The target is a DUF3630 family protein from Gammaproteobacteria, or possibly one domain of it: MSWMPISKDALENEIASQCKDISDEELAYFNKIRVPLESVKIERWGNTESGFVVAKVGATIIFYEDIEEGFEITELNEQGAISDYGASQFTLQQVINQLRASTS

The starting binder is a 114-residue nanobody, numbered sequentially along its chain: QVQLQESGGGLVQAGGSLRLSCAASGSTDIFRRMGWYRQAPGKQREFVAISKDEHTFYAGSVKGRFTISRDNAKNTVYLQMNSLEPEDTAVYYCNVKQKYVRYWGQGTQVTVSA

The two are predicted to dock like this:
């Protein structure tokens, strides 16, 4: 059975669910940096697949790594794809607070 | 509360093999996703392999050499590591997710000598 990436609707539900677990200040910041879900290519583990950018701050992007089921912070490569990211598996709250701390 | 116990690490010469095990306790549910990560000294932790539902995923550097498998009756995930190279030297961690919480093991050292 072939692998299927997370759908846009499922990711929107995941984000909405995690937004219920953050403070008003955290939510206000997220709303400032979030983008409409943008389809993007992910080059991962020898394959090219689809995923979504969730937020942007300058060159920094947040995306949902749907296989590991967590958020990651990275930059798009020269081809506009995600290809180099850590194994952080952040919650939404964690990525928000990491970005807020780095811009304060 | 989920508790993870890794085992099977050790010292091996290049070209050799090791089999890592990670037993999860503290839950009767079968985990949908169990995985292996590794961290070499001075480097960030990196993905090695994941078993998620009926799918397996491997980092490019280990594909064809490592095999992840699981025994759901024992809530245990394995990593068979063949054709080991010095670059595979790292602490190997298993990882599971239950609801929104991630659990990490304490790690098991794998050292591959030239």
């Amino acid at each position: 059975m072939s692998w299927m990436p997370i759908s846009k609707d499922a990711l929107e539900n995941e984000i909405a669910s995690q937004c219920k677990d953050i403070s008003d200040e955290e939510l206000a910041y997220f709303n400032k940096i979030r983008v409409p879900l943008e389809s993007v290519k992910i080059e991962r583990w020898g394959n090219t697949e689809s995923g979504f950018v969730v937020a942007k701050v300058g060159a920094t992007i947040i995306f949902y790594e749907d296989i590991e089921e967590g958020f990651e912070i990275t930059e798009l490569n020269e081809q506009g794809a995600i290809s180099d990211y850590g194994a952080s598996q952040f919650t939404l709250q964690q990525v928000i607070n990491q970005l807020r701390a780095s811009t304060s | 509360q989920v508790q993870l116990q890794e085992s099977g690490g050790g010292l091996v010469q290049a070209g050799g093999s090791l089999r890592l095990s990670c037993a999860a306790s503290g839950s009767t549910d079968i985990f949908r996703r169990m995985g292996w990560y590794r961290q070499a000294p001075g480097k960030q932790r990196e993905f090695v392999a994941i078993s998620k539902d009926e799918h397996t995923f491997y980092a490019g550097s280990v594909k064809g050499r490592f095999t992840i498998s699981r025994d759901n009756a024992k809530n245990t995930v394995y990593l068979q590591m063949n054709s080991l190279e010095p670059e595979d030297t790292a602490v190997y961690y298993c990882n599971v997710k239950q609801k929104y919480v991630r659990y990490w093991g304490q790690g098991t050292q794998v050292t591959v000598s030239a």

The site is built mostly from loops and is rich in acidic residues. At its center, the target's D66, I67, E68 and E69 meet several basic nanobody side chains. The target's N-terminus and its tryptophans W3 and W45 lie toward the binder's CDR2, while the target's A87 to T91 and a helix carrying Q18 and D21 lie toward CDR3 and the nearby framework.

The structures and binding effects here may be plausible, but all are computed and none is measured. Each design adds one mutation to the working design, the best so far, and is compared with it.

What happens when CDR2 changes from H to L at position 55?

Prediction: Affinity decreases. The histidine rests against the target's S2 and W3, while the leucine design has no reliable pose. Leucine cannot hydrogen bond through its side chain, which may be a drawback beside an exposed, polar chain end.

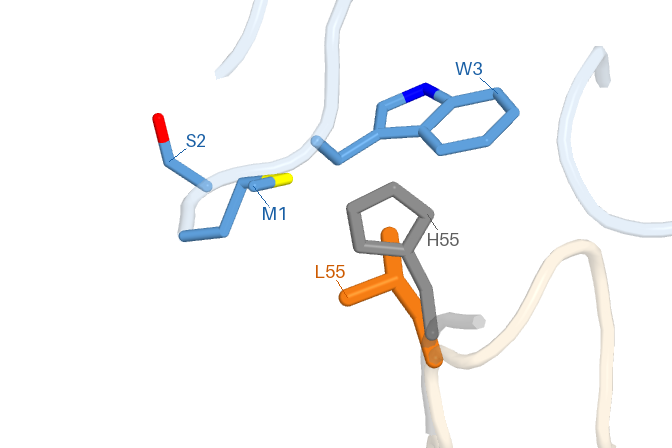
H to L at position 55 beside the target's M1, S2 and W3, with the old side chain gray, the new one orange and target residues blue. Each close-up shows one of several predicted models, with close polar atoms joined by dashes; the discussion ignores those that don't recur across predictions.

How about F to V at position 57, also in CDR2?

Prediction: Affinity drops sharply, and the model cannot place the binder with confidence. The phenylalanine touches the target's W3, W45 and I67, and valine is probably too small to cover this hydrophobic patch.

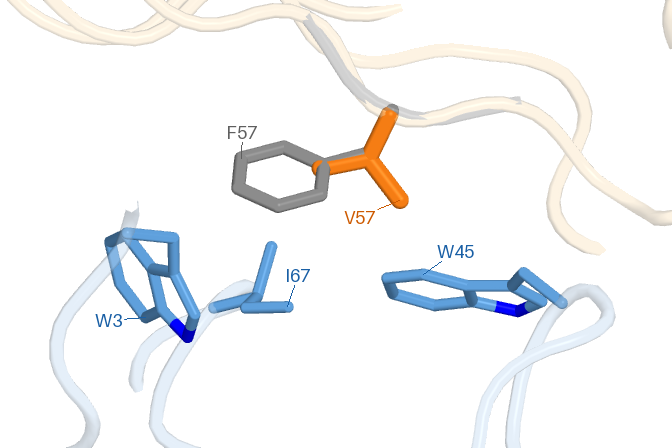
F to V at position 57, overlaid on the earlier pose, with the target's W3, W45 and I67.

What does Y to I at position 58, next door, do?

Prediction: This design is less likely to bind, by the model, and its pose is uncertain. The tyrosine only grazes the target's W45, so direct contacts do not explain the loss.

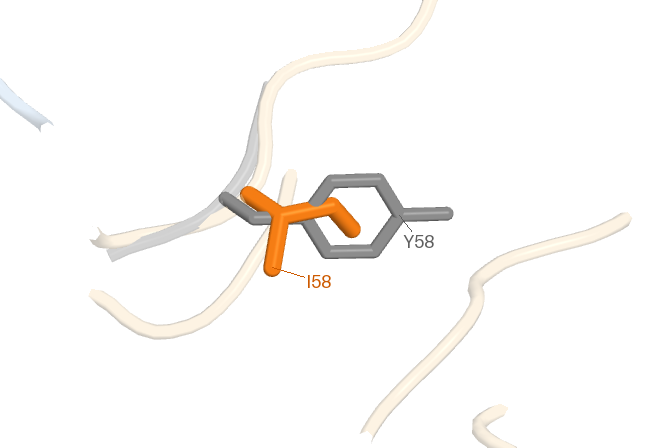
Y to I at position 58, overlaid on the earlier pose, with no target residue close enough to show.

What is the effect of F to H at position 57?

Prediction: Affinity is about the same, although the pose shifts. Histidine keeps the contacts with the target's W3 and I67 and trades W45 for a hydrogen bond to E49. Elsewhere, the binder's R33 gains a salt bridge to the target's E68, while the binder's Y37 loses the target's A87 and Q89. The gains and losses appear to cancel, and F57 stays.

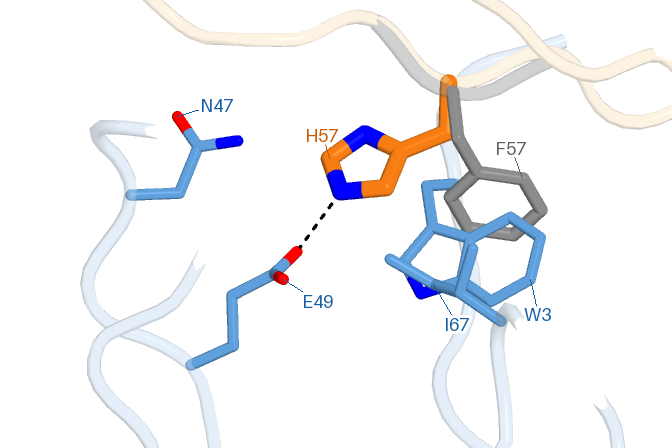
F to H at position 57, with the old binder overlaid on the new pose, near the target's W3, N47, E49 and I67.

And A to Q at position 59, further along CDR2?

Prediction: Affinity is essentially unchanged. Alanine just brushes the target's W45, and glutamine finds no lasting partner. The binder's H55 loses touch with the target's S2, at no evident cost. The mutation is not kept.

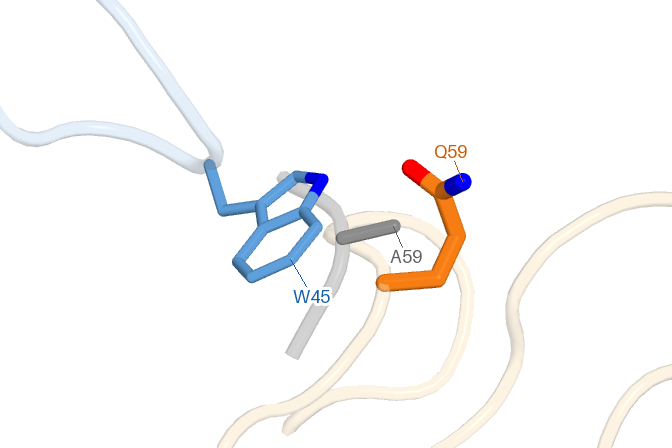
A to Q at position 59 near the target's W45.

How does F to I at position 57 fare?

Prediction: The mutation is expected to reduce affinity, and no dependable pose emerges. Isoleucine is hydrophobic, but it lacks the flat face that phenylalanine offers the target's W3, W45 and I67. Shape seems to matter here.

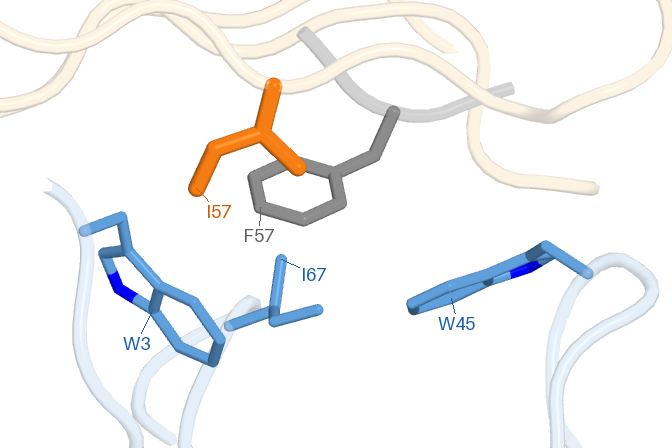
F to I at position 57 with the target's W3, W45 and I67.

What follows from R to Y at position 32, in CDR1?

Prediction: Affinity holds roughly level. Arginine forms a salt bridge with the target's E69, and tyrosine lies against the same glutamate and hydrogen bonds to it. A neutral donor can apparently stand in for the charge, but without a gain, so R32 remains.

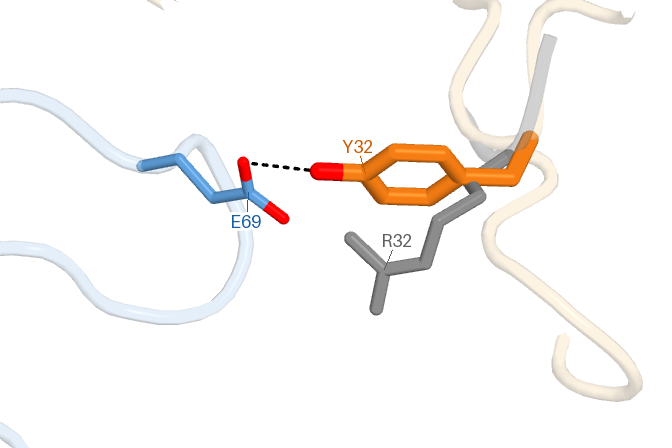
R to Y at position 32 beside the target's E69.

What if CDR3 takes R to H at position 102?

Prediction: Affinity increases. Like arginine, histidine hydrogen bonds to the target's E69 backbone and sits against Q89 with a hydrogen bond, though the bond to the Q89 backbone is lost. The binder's R33 and Y37 gain packing with the target's E68 and Q89, respectively, and the binder's Y100 moves its hydrogen bond from the target's S17 to D21. The compact ring may let its neighbors settle more closely. This becomes the working design.

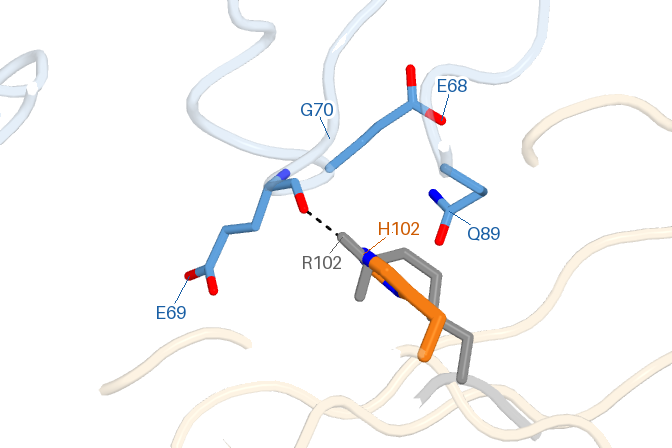
R to H at position 102 among the target's E68, E69, G70 and Q89.

What comes of N to Q at position 95, at the base of CDR3?

Prediction: Affinity decreases. Asparagine hardly reaches the target's Q89, whereas the longer glutamine hydrogen bonds to it. The binder's R33 also gains a bond to the target's I67 backbone, and the binder's K99 pairs with the target's D21. The contacts leave the loss unexplained, a reminder that extra bonds need not improve a design.

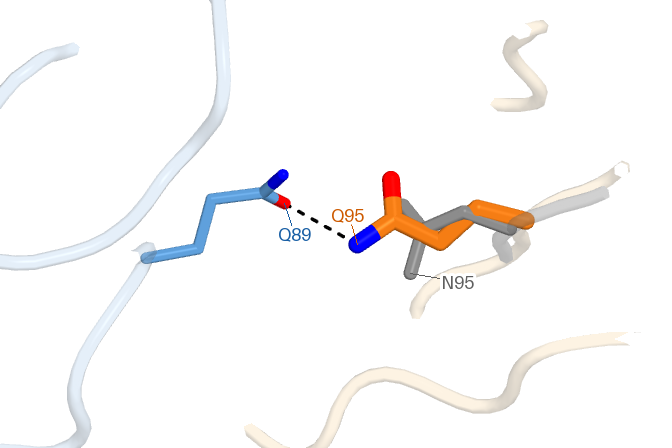
N to Q at position 95 next to the target's Q89.

Back in CDR2, how does H to D at position 55 do?

Prediction: This design is more likely to bind, by the model. In the working design, histidine hydrogen bonds to the target's M1 backbone and touches S2 and W3. Aspartate nestles against M1 and W3 and hydrogen bonds to S2 and to the backbone of both S2 and W3. A short carboxylate is a good acceptor for exposed backbone NH groups, which may explain the gain.

The binder's K52 also picks up the target's I67 backbone and its K99 pairs with the target's D21, although the binder's R33 and F57 lose packing with the target's E68 and W45. D55 joins H102 in the working design.

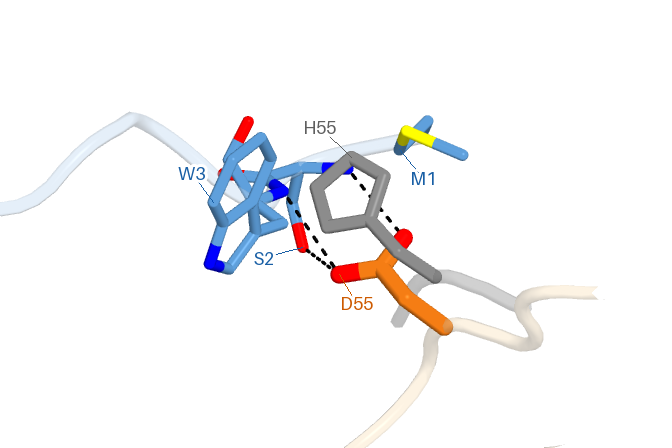
H to D at position 55 with the target's M1, S2 and W3.

What about Y to I at position 100, in CDR3?

Prediction: Affinity falls steeply, and the pose becomes unreliable. Tyrosine lies across the target's Q18, D21 and T91 and hydrogen bonds to D21. Isoleucine has neither the reach nor the hydroxyl, and both probably count.

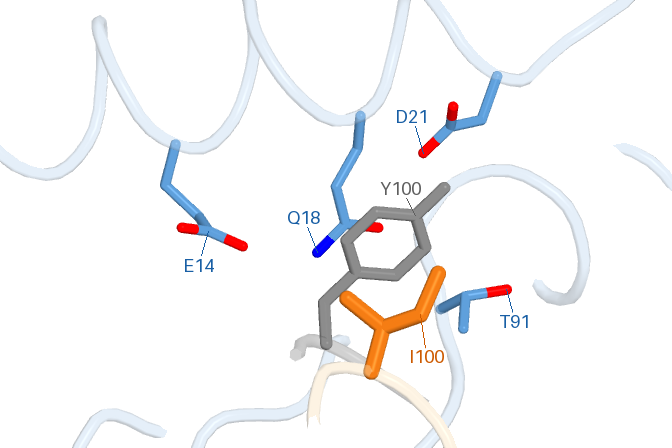
Y to I at position 100 near the target's E14, Q18, D21 and T91.

What happens with R to L at position 33, in CDR1?

Prediction: The mutation is expected to enhance affinity greatly. Arginine hydrogen bonds to the target's E68 backbone and leans on E69, but forms no salt bridge in the working design. Leucine keeps only the contact with E69. The binder's H102 now bonds to the E68 backbone, and the binder's K52 shifts its packing from the target's E69 to I67, while the binder's R45 and I50 lose contacts with the target's A87 and I67.

With the binder's R32, K52 and K97 already around E69, another positive charge may be surplus, and leucine can cover the glutamate's carbon stem without burying one. L33 is carried forward.

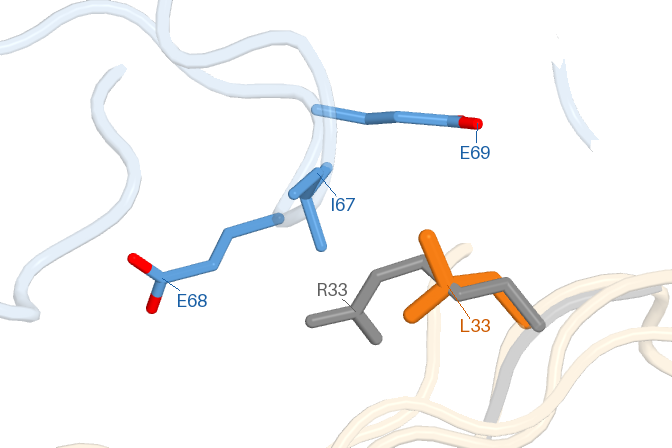
R to L at position 33 beside the target's I67, E68 and E69.

With L33 and D55 in place, what does H to R at position 102 do?

Prediction: Affinity decreases sharply. Both residues bond to the backbone of the target's E68 and E69 and touch Q89, and arginine even adds a hydrogen bond to Q89. Other contacts reshuffle: among the losses are the binder's F47 against the target's E68 and the binder's K99 salt bridge to the target's D21. The longer, charged side chain may unsettle its surroundings.

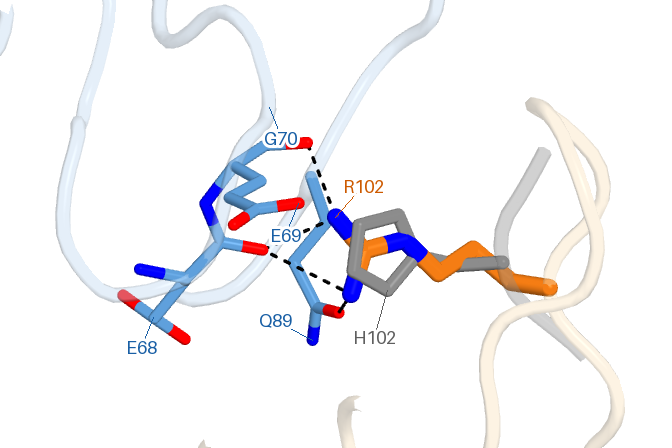
H to R at position 102 among the target's E68, E69, G70 and Q89.

What is the result of R to G at position 32?

Prediction: The design is much less likely to bind, by the model. The salt bridge to the target's E69 disappears and glycine makes no stable contact, although the binder's I50 regains the target's I67. Since tyrosine is tolerated here, the need seems to be for a side chain that reaches E69. Glycine may also loosen CDR1.

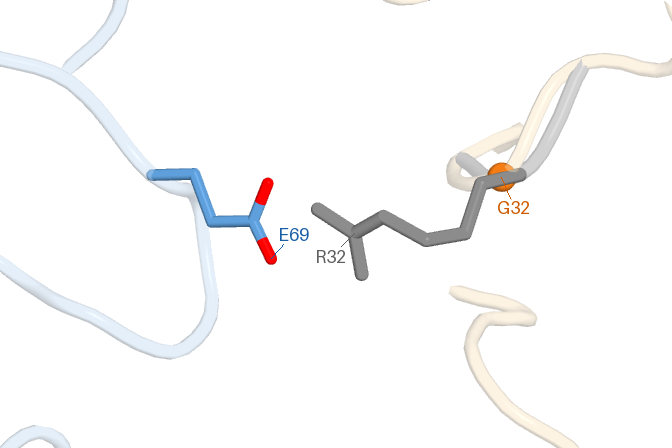
R to G at position 32 near the target's E69.

How does the working design respond to D to H at position 55?

Prediction: Affinity is greatly reduced. Aspartate touches the target's M1, S2 and W3 and bonds to the W3 backbone, whereas histidine merely rests against W3. A new backbone hydrogen bond between the binder's G60 and the target's W45 does not compensate, which supports the value of gripping the N-terminus.

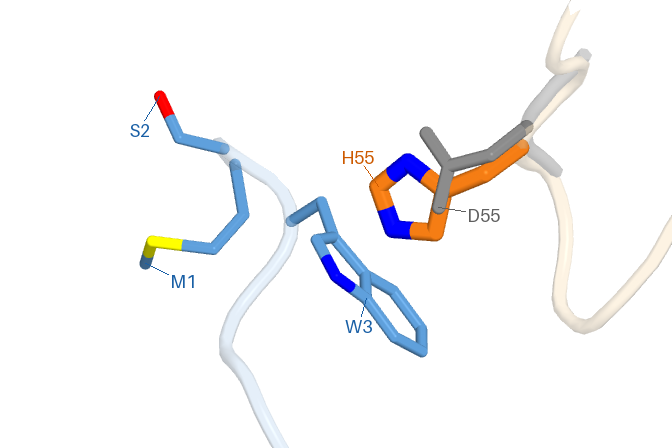
D to H at position 55 with the target's M1, S2 and W3.

Where does F to L at position 57 lead?

Prediction: Affinity decreases. Leucine keeps the target's I67 but exchanges W3 for W45, and the binder's K52 loses its packing with I67. The binder's framework residues Q44 and R45 gain contacts with the target's G86 and A87, to no net benefit. Of the side chains tried at position 57, only rings hold predicted affinity, perhaps because they fit against W3.

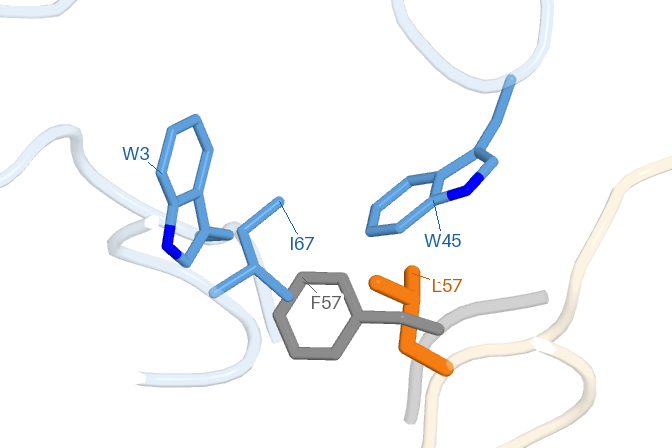
F to L at position 57 with the target's W3, W45 and I67.

What about Y to Q at position 58?

Prediction: The mutation is expected to reduce affinity severely. Tyrosine skims the target's W45 and glutamine skims N47, so the contacts offer little explanation. As isoleucine also fares worse, the tyrosine may help support the shape of CDR2.

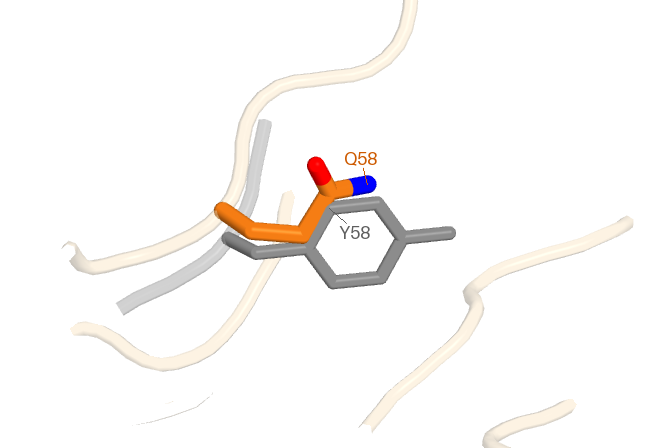
Y to Q at position 58, with no target residue close enough to show.

How does Y to R at position 100 turn out?

Prediction: Affinity goes down. Arginine forms salt bridges with the target's E14 and D21, hydrogen bonds to S17 and touches Q18, but gives up tyrosine's contact with T91. The binder's Q44 and R45 gain contacts, while its K99 loses the salt bridge to the target's D21 and its K52 loses packing with the target's I67. Arginine may be competing with K99 for the same aspartate.

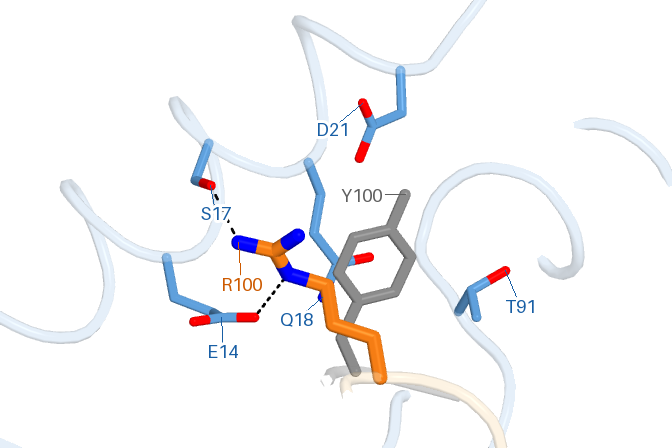
Y to R at position 100 among the target's E14, S17, Q18, D21 and T91.

And Y to W at position 100?

Prediction: This design is less likely to bind, by the model. Tryptophan covers the target's Q18, D21 and T91, as tyrosine does, and adds S17, but makes no hydrogen bond to D21. The position seems to favor a ring and a well-placed hydroxyl together.

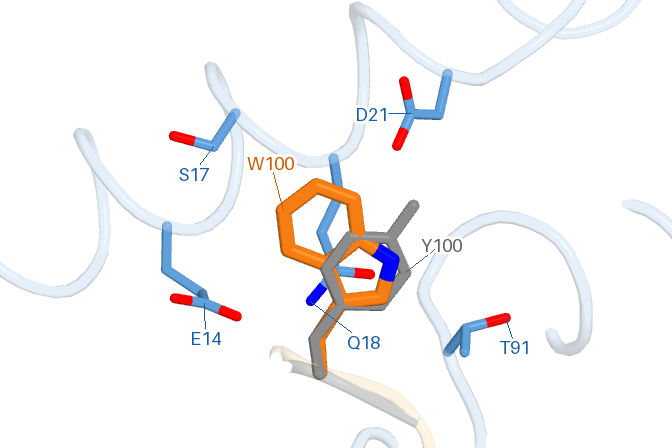
Y to W at position 100 among the target's E14, S17, Q18, D21 and T91.

The best design overall combines R to L at position 33, H to D at position 55 and R to H at position 102. Its predicted affinity is far higher than the starting binder's, and its interface is modelled with confidence. Its sequence is: QVQLQESGGGLVQAGGSLRLSCAASGSTDIFRLMGWYRQAPGKQREFVAISKDEDTFYAGSVKGRFTISRDNAKNTVYLQMNSLEPEDTAVYYCNVKQKYVHYWGQGTQVTVSA

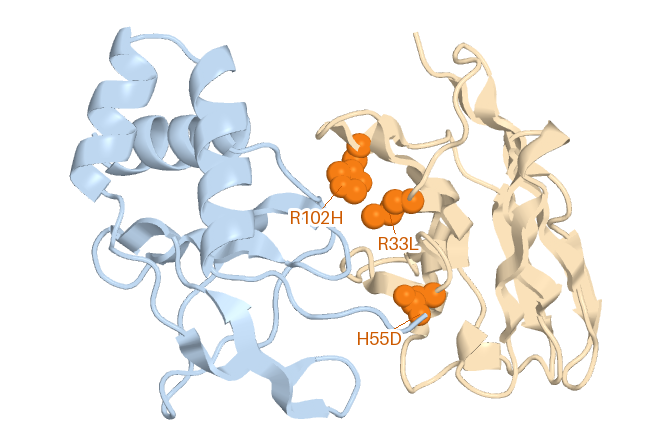
The final complex, with the target pale blue, the binder pale orange and the side chains that differ from the start as orange spheres.

The predictions favor a binder that surrounds the target's E69 without overloading it with charge. The binder's R32, K52 and K97 supply salt bridges, and tyrosine can substitute at 32. Beside them, nonpolar L33 covers the glutamate, and compact H102 bonds to the target's E68 and E69 backbone. The binder's Y37, F47 and I50 enclose the target's E68, and its W104 rests on the target's S88 and Q89.

On one flank, the model favors a short acidic residue at binder position 55 for the target's N-terminus, an aromatic ring at 57 for the target's W3 and I67, and tyrosine at 58 despite its scant contact. On the other, it favors the binder's Y100 and K99 engaging the target's D21 together.

The choices it disfavors are arginine at 33, 100 or 102, aliphatic side chains at 55, 57 or 100, histidine at 55, glycine at 32, glutamine at 58 or 95, and isoleucine at 58 or tryptophan at 100. Even on this acidic surface, the fit of a side chain appears to matter more than an added positive charge.